The target is a bacterial transcriptional regulator of the PadR-like family, a group of DNA-binding proteins, and the chain shown may be only one domain of it. The binder is a 63-residue minibinder built from helices.

Target: MADVAQLSTGLRRGTLEFCVLAMVEHEDRYGTEIVRRLGDEPNLAASEGTIYPLLSRLRRAGWLDSKWSESPSGPPRRYYALTDDGRSALTHFRAEWTSFRQTVDRLVGTGEQ

Starting binder: SDELEAKAKKLVKKYGKDPQKPAVIIMVLEAMDELNIEVNAKDEDPDIAAYKYAKALLEELAQ

Here is the predicted structure of the unmutated complex.
């Protein structure tokens, strides 16, 4: 029997990428900071093994830009910034998510039904 | 593939104490993108598969 208490990996993956974009919307961030902060969110089930591949994909999609920042005590750190395309994607997601969330809540009874 | 290994060997030599740090793994991922190397993944997200491949390559070369 399926474990209905667990969200599908696809749902989490599909929404997590926009959480990442939102984290760099107003401030550029190091990948280590993104991993730490999202890893602190218990409902995202996010880890470095999930987040770093996601950052690579978002860079390849042109939604994130990145550069290396020198480190005196080890490998340089990867620094991420939101691109114009990424900002457009995030804006579009916000609009669609609002409508989608309200519909799901109504149909599955997470509110005043 | 030979060109990726050469780059990964240089990274292991340069950062050898901890070549499996995320920064070094990301450098290998970037090299794979530049070389158009893709990882076949049957039941797995291709991006996760590429990350695992890069990590495993660095582990192998660090031994």
């Amino acid at each position: 029997m399926a474990d209905v208490a667990q969200l599908s990996t696809g749902l989490r993956r599909g929404t997590l990428e926009f959480c990442v974009l939102a984290m760099v919307e107003h401030e550029d961030r190091y990948g280590t900071e993104i991993v730490r902060r999202l890893g602190d969110e218990p409902n995202l089930a996010a880890s470095e093994g999930t987040i770093y591949p996601l950052l690579s994909r978002l860079r390849r999609a042109g939604w994130l830009d990145s550069k290396w920042s020198e480190s005196p005590s080890g490998p340089p750190r990867r620094y991420y910034a939101l691109t114009d395309d990424g900002r457009s994607a995030l804006t579009h997601f916000r609009a669609e998510w609002t409508s989608f969330r309200q519909t799901v809540d109504r149909l599955v009874g997470t509110g005043e039904q | 593939s030979d060109e990726l290994e050469a780059k990964a060997k240089k990274l292991v030599k340069k950062y050898g104490k901890d070549p499996q740090k995320p920064a070094v793994i990301i450098m290998v991922l970037e090299a794979m993108d530049e070389l158009n190397i893709e990882v076949n993944a049957k039941d797995e997200d291709p991006d996760i598969a590429a990350y695992k491949y890069a990590k495993a390559l660095l582990e192998e070369l660090a031994q």

The site mixes greasy and charged surface. Target helices supply Y52, P53 and a positive cluster, R57, R59 and R60, with E48 as a negative spot nearby. Strands add W68, R78 and Y80, and a loop contributes G74, P75 and P76.

In the starting design, binder helix 2 did much of the work. I26 packed against Y52, W68 and R78, E30 paired with W68 and R78, and D33 formed salt bridges with R59 and R60. On helix 3, D47 bridged to R57 and R60, and Y51 sat against Y52 and P53. Both the structures and the effects on binding described here are computed, and none has been tested in the lab.

## Trial 1: P22D/M27Q/D33N/Y51F

All four swaps fell at the interface. In the starting design, P22 touched Y52, M27 lay against W68 and P76, D33 bridged to R59 and R60, and Y51 packed on Y52 and P53. Against the starting design, the mutant was predicted to lose on affinity, so nothing was carried forward. Its interface could not be modelled reliably, but D33N removed a negative charge facing two arginines, which may have contributed.

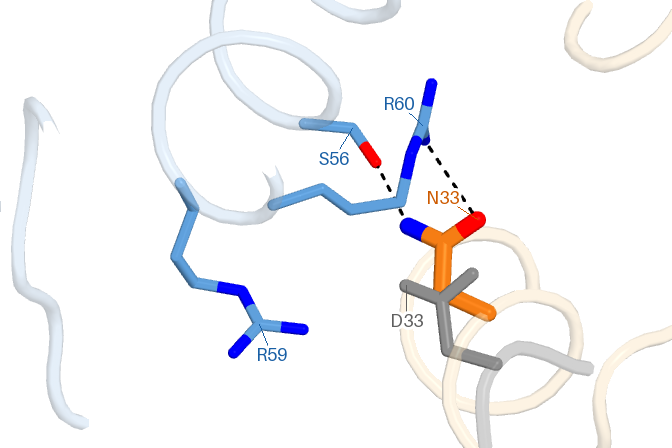
D33N in close-up, with the old side chain in gray, the new one in orange and target residues S56, R59 and R60 in blue. These views use one predicted model apiece and draw its polar contacts as dashes; a bond that most other predictions lack is treated as absent in the text.

## Trial 2: P22D/A23I/L29M

These swaps were all on helix 2. P22 packed on Y52, while A23 only grazed W68, P75 and P76, and L29 just reached S56. The mutant showed essentially unchanged binding in the prediction, and the working design stayed as it was. D22 still touched Y52 but now sat near the like-charged E48, whereas I23 packed on W68 and P75. A gain at one position may have offset a cost at the other.

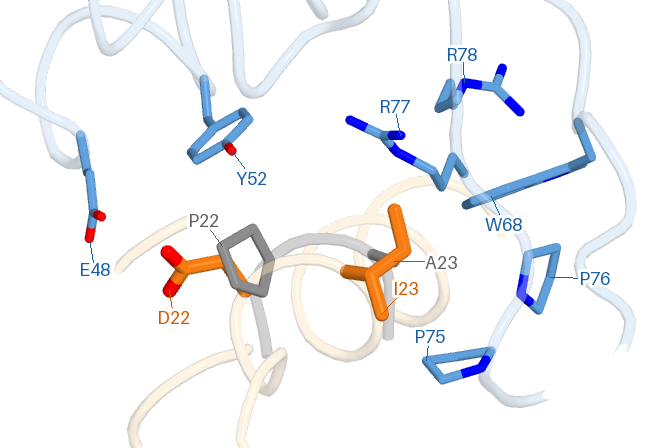
P22D and A23I in close-up, with target residues including E48, Y52, W68 and P75.

## Trial 3: A23S/V24I/L29F/Y51V

Here V24 packed on P75 and Y51 on Y52 and P53, while A23 and L29 made only marginal contacts. The modelled interaction made by this mutant lost a great deal of strength against the working design, and the swaps were dropped. With no dependable pose, the contacts can't explain why. One plausible factor is that Y51V gave up an aromatic ring and its hydroxyl.

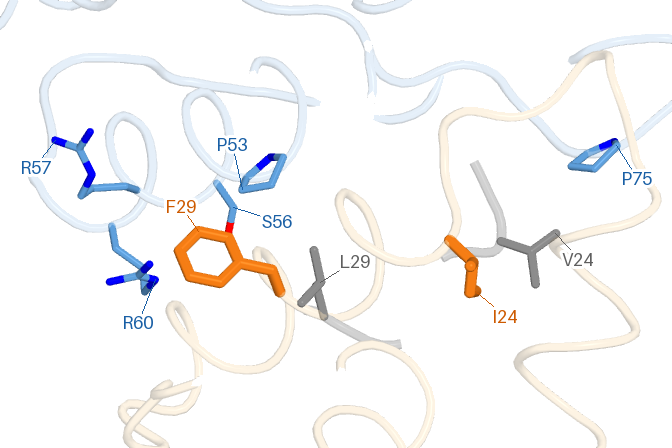
V24I and L29F laid onto the earlier design's pose, near P53, S56, R57, R60 and P75 of the target.

## Trial 4: Y15L/D33K/Y51V

Y15, on helix 1, packed on P75 and P76. D33 bridged to R59 and R60, and Y51 covered Y52 and P53. Predicted affinity for the mutant went down sharply, so the working design was kept. The model gave no trustworthy contacts, but D33K put a positive charge where the target is already positive, a likely source of repulsion.

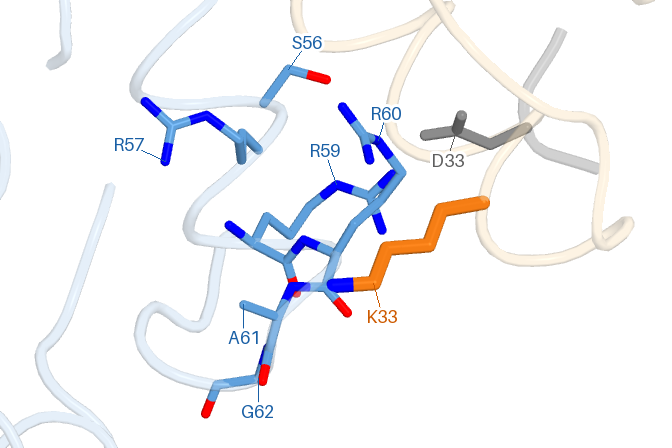
D33K laid onto the earlier design's pose, near target residues including R57, R59 and R60.

## Trial 5: E60K

E60, near the end of helix 3, had no lasting contact with the target. Given E60K, the binder was predicted to bind the target no differently, and the swap was not adopted. K60 made no lasting contact either, which fits a position away from the interface.

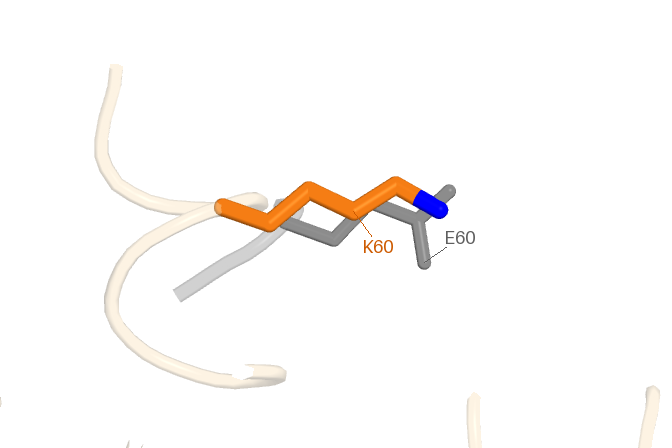
E60K in close-up, with no target residue near enough to be drawn.

## Trial 6: V24I/I26M/Y51M

V24 packed on P75, I26 on Y52, W68 and R78, and Y51 on Y52 and P53. Against the working design, this mutant was predicted to lose on affinity, and it was set aside. Its pose was too uncertain to read. As with Y51V, Y51M removed both ring and hydroxyl, though the other two swaps may matter as much.

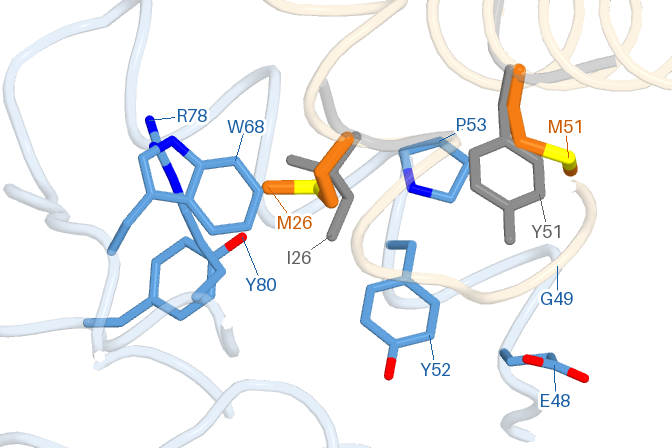
I26M and Y51M laid onto the earlier design's pose, near target residues including E48, Y52, P53, W68 and R78.

## Trial 7: V24S/I26S/I48V

This set changed V24 on P75, I26 on Y52, W68 and R78, and I48, which packed on P53 from helix 3. The mutant showed poorer binding in the prediction, leaving the working design in place. No firm contacts could be assigned. All three new side chains are smaller than the old ones, so they probably filled the interface less well.

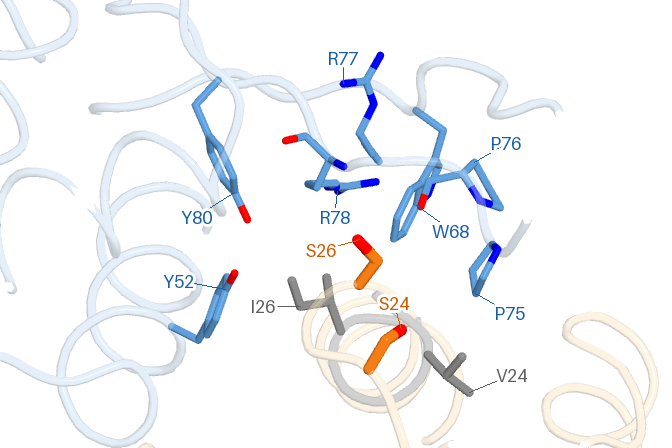
V24S and I26S laid onto the earlier design's pose, near target residues including Y52, W68, P75 and R78.

## Trial 8: A23G/I26E/D33E/D47Y

A23 grazed W68, P75 and P76, and I26 packed on Y52, W68 and R78. D33 bridged to R59 and R60, and D47 to R57 and R60. The modelled interaction made by the mutant gained strength over the working design, and all four swaps were carried forward. E26 kept its predecessor's packing and added a hydrogen bond to Y80, while E33 bridged to R59 alone. Y47 traded salt bridges for packing on P53, S56, R57 and R60. The larger, aromatic Y47 may have helped, but the four effects can't be separated.

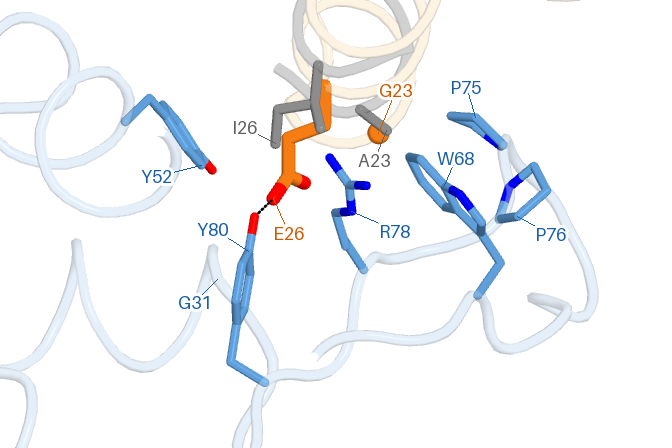
A23G and I26E in close-up, with target residues including Y52, W68, R78 and Y80.

## Trial 9: P19D/G23A/E60K

G23A restored the starting residue at a position that grazed W68, P75 and P76. P19 and E60 had no lasting target contact. Predicted affinity for the mutant went up, and all three swaps joined the working design. The new side chains made no notable contacts of their own. Elsewhere E26 gained a salt bridge with R78, but D45 lost one with R13, so the contacts don't clearly explain the gain.

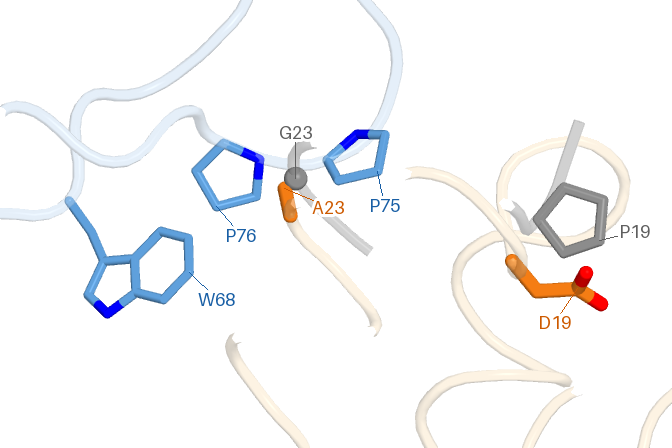
P19D and G23A in close-up, with target residues W68, P75 and P76.

## Trial 10: M27A/E33D/K42E

M27 packed on W68 and P76, E33 bridged to R59 and packed on R60, and K42 sat in a loop without target contact. Given these swaps, the binder was predicted to bind the target far worse, and they were rejected. D33 bridged to both arginines, yet the smaller A27 kept only W68, and D18, K21 and V24 all lost P75. Reduced packing is a reasonable suspect.

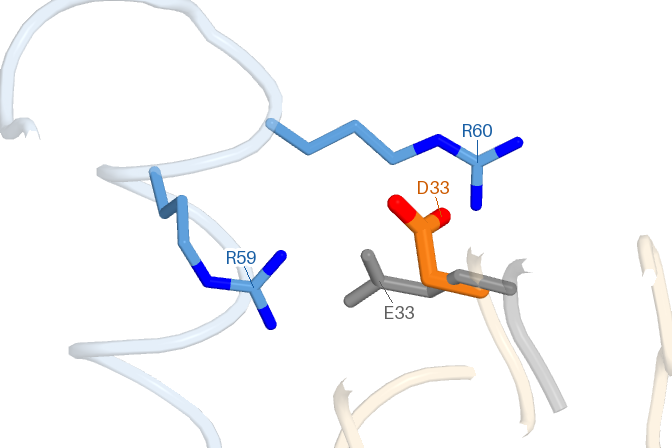
E33D in close-up, with target residues R59 and R60.

## Trial 11: L29Q

L29 only skimmed S56 in the working design. Against that design, the L29Q mutant was predicted to lose heavily on affinity, so L29 stayed. No reliable pose emerged. Glutamine is polar where leucine is greasy, which may be the problem, though so slight a contact doesn't account for so large a drop.

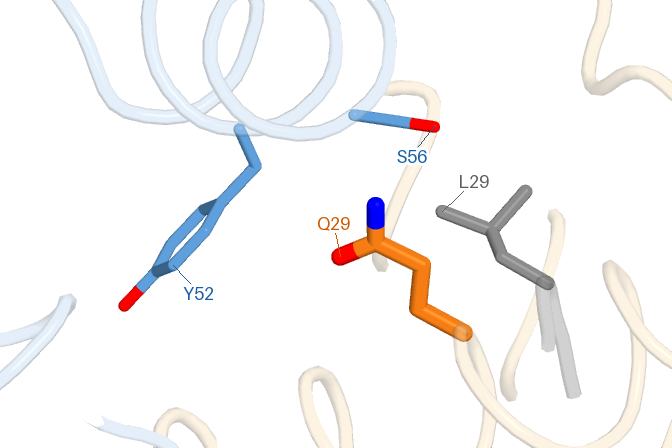
L29Q in close-up, with target residues Y52 and S56.

## Trial 12: Q20A

Q20, on helix 2, had no lasting target contact. The mutant showed better binding in the prediction, and Q20A was carried forward. A20 just reached P75. Around it, Y15 gained a hydrogen bond to the backbone of G74 and K21 a salt bridge with E48, while D18 and K21 stopped packing on P75. The small, nonpolar alanine may simply suit the edge of this proline surface better.

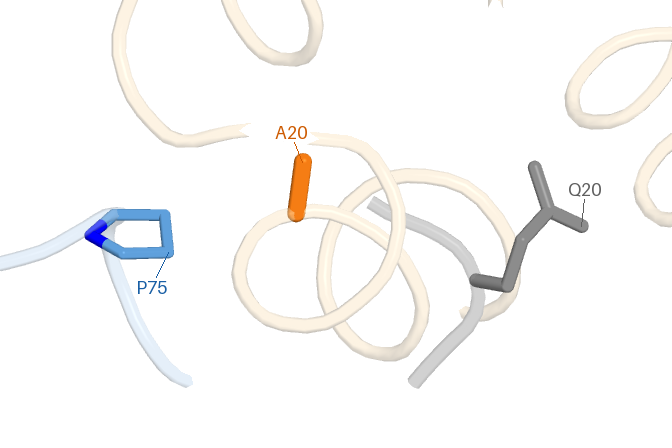
Q20A near target residue P75, with the old binder laid onto the new pose.

## Trial 13: E26R/L29H/Y51F/K55D

E26 packed on Y52, W68 and R78 and hydrogen-bonded to Y80. L29 now packed on Y52, Y51 hydrogen-bonded to E48, and K55 formed a salt bridge with E48. The modelled interaction made by the mutant lost much of its strength against the working design, and none of the swaps was kept. The pose was unclear, but two charges had been reversed, probably setting R26 against R78 and D55 against E48.

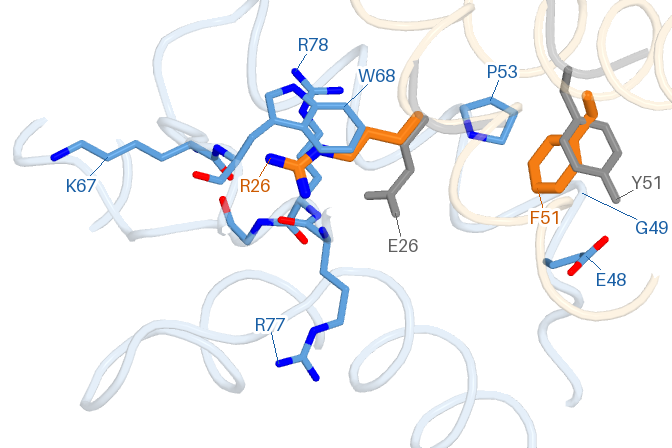
E26R and Y51F laid onto the earlier design's pose, near target residues including E48, P53, W68 and R78.

## Trial 14: E33Q

By now E33 bridged to R59 and R78 and hydrogen-bonded to S56. Predicted affinity for the E33Q mutant went down, so E33 was retained. Q33 held only R59, through a hydrogen bond and packing. E30 picked up a salt bridge with R78, but E34 lost one with R59. Glutamine is about the same size as glutamate, so the missing negative charge is the likely reason.

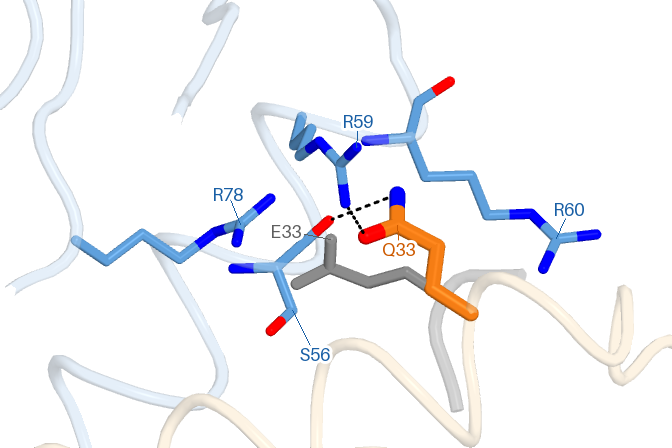
E33Q in close-up, with target residues S56, R59, R60 and R78.

## Trial 15: K21M/E33I/K55Q

K21 and K55 each formed a salt bridge with E48, and E33 held S56, R59, R60 and R78. Given these swaps, the binder was predicted to bind the target far worse, and the working design stood. M21 and Q55 barely met E48, and I33 packed only on S56. Three charged side chains had become neutral at a charged site, which probably hurt, in shares that can't be assigned.

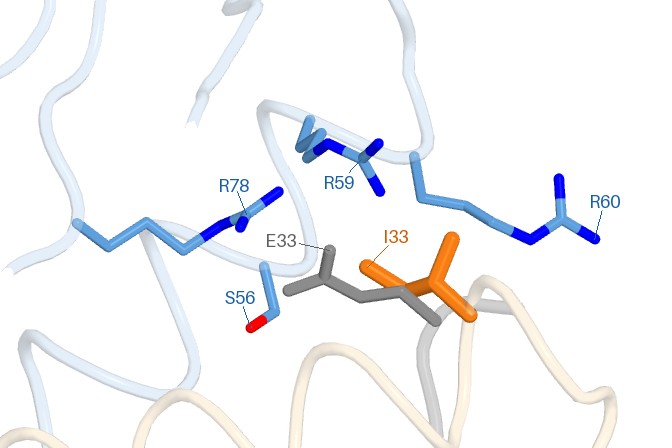
E33I in close-up, with target residues S56, R59, R60 and R78.

## Trial 16: E33D

This swap returned E33, with its contacts to S56, R59, R60 and R78, to the starting residue. Against the working design, the E33D mutant was predicted to lose on affinity, so E33 remained. D33 kept just the salt bridge with R59, and E34 lost its own. Aspartate carries the same charge on a shorter side chain, so reach probably matters here.

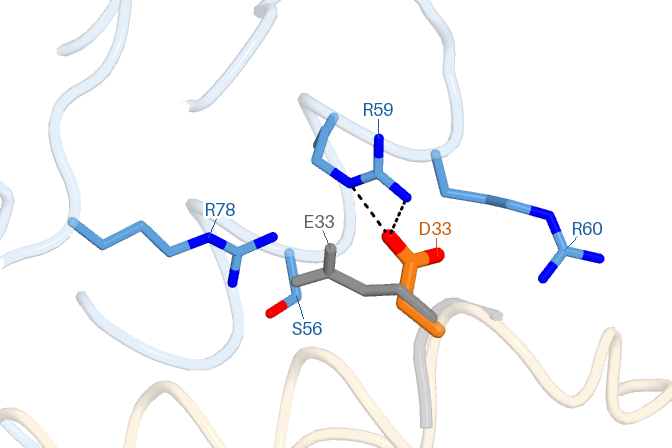
E33D in close-up, with target residues S56, R59, R60 and R78.

## Trial 17: Y15I/E26K/E33T/Y47D

Y15 hydrogen-bonded to the backbone of G74, E26 and E33 both met R78, and Y47 packed on P53, S56, R57 and R60. The mutant showed far poorer binding in the prediction, and the swaps were discarded. The binder settled into a different pose: I15 lost the target, K26 kept only W68, T33 bonded to R59, W68 and R78, and D47 moved to W68 and R78. Losing two negative charges at E26 and E33 may have weakened the hold on the arginines.

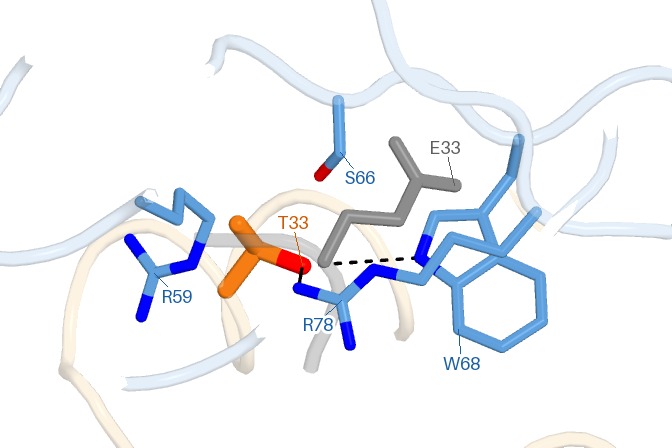
E33T near target residues R59, S66, W68 and R78, with the old binder laid onto the new pose.

## What this target wants from a binder

The best design was the one reached with Q20A. It differs from the start by P19D, Q20A, I26E, D33E, D47Y and E60K, and its predicted binding is far better.

Final binder: SDELEAKAKKLVKKYGKDDAKPAVIEMVLEAMEELNIEVNAKDEDPYIAAYKYAKALLEKLAQ

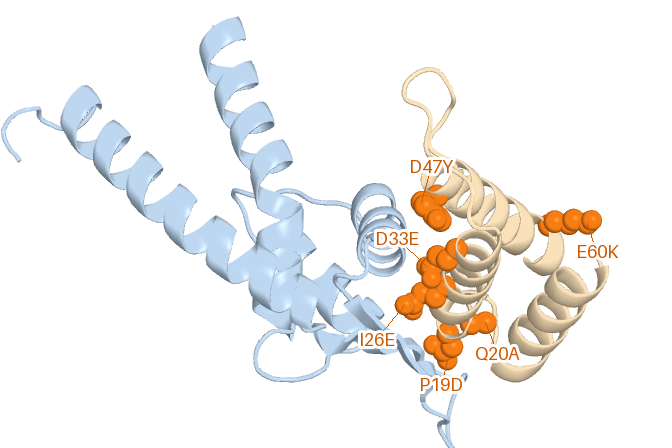
The whole final complex, with the target in pale blue, the binder in pale orange and the changed side chains as orange spheres.

The clearest lesson is at position 33. The predictions favor glutamate, which is both negative and long enough to engage R59 and R78. Glutamine and aspartate each lost when tested alone, and lysine, isoleucine and threonine appeared only in losing combinations.

Position 29 favors a greasy leucine: glutamine alone was predicted to be very costly. Position 20 favors a small alanine over glutamine.

Other lessons are less certain because the swaps came in groups. Glutamate at 26 suits R78 and Y80, and both positively charged replacements sat in losing sets. Tyrosine at 47 came in with a winning set and left with a losing one. Y15 and Y51 are best kept as tyrosines, since every set that replaced either one lost, even where Y51 became phenylalanine. K21 and K55 are worth keeping opposite E48, and M27 against W68.

What to avoid is positive charge facing the arginines, negative charge facing E48, and shrinking the side chains that pack on Y52, W68 and the prolines. Position 60 lies off the interface, and changing it alone made no predicted difference.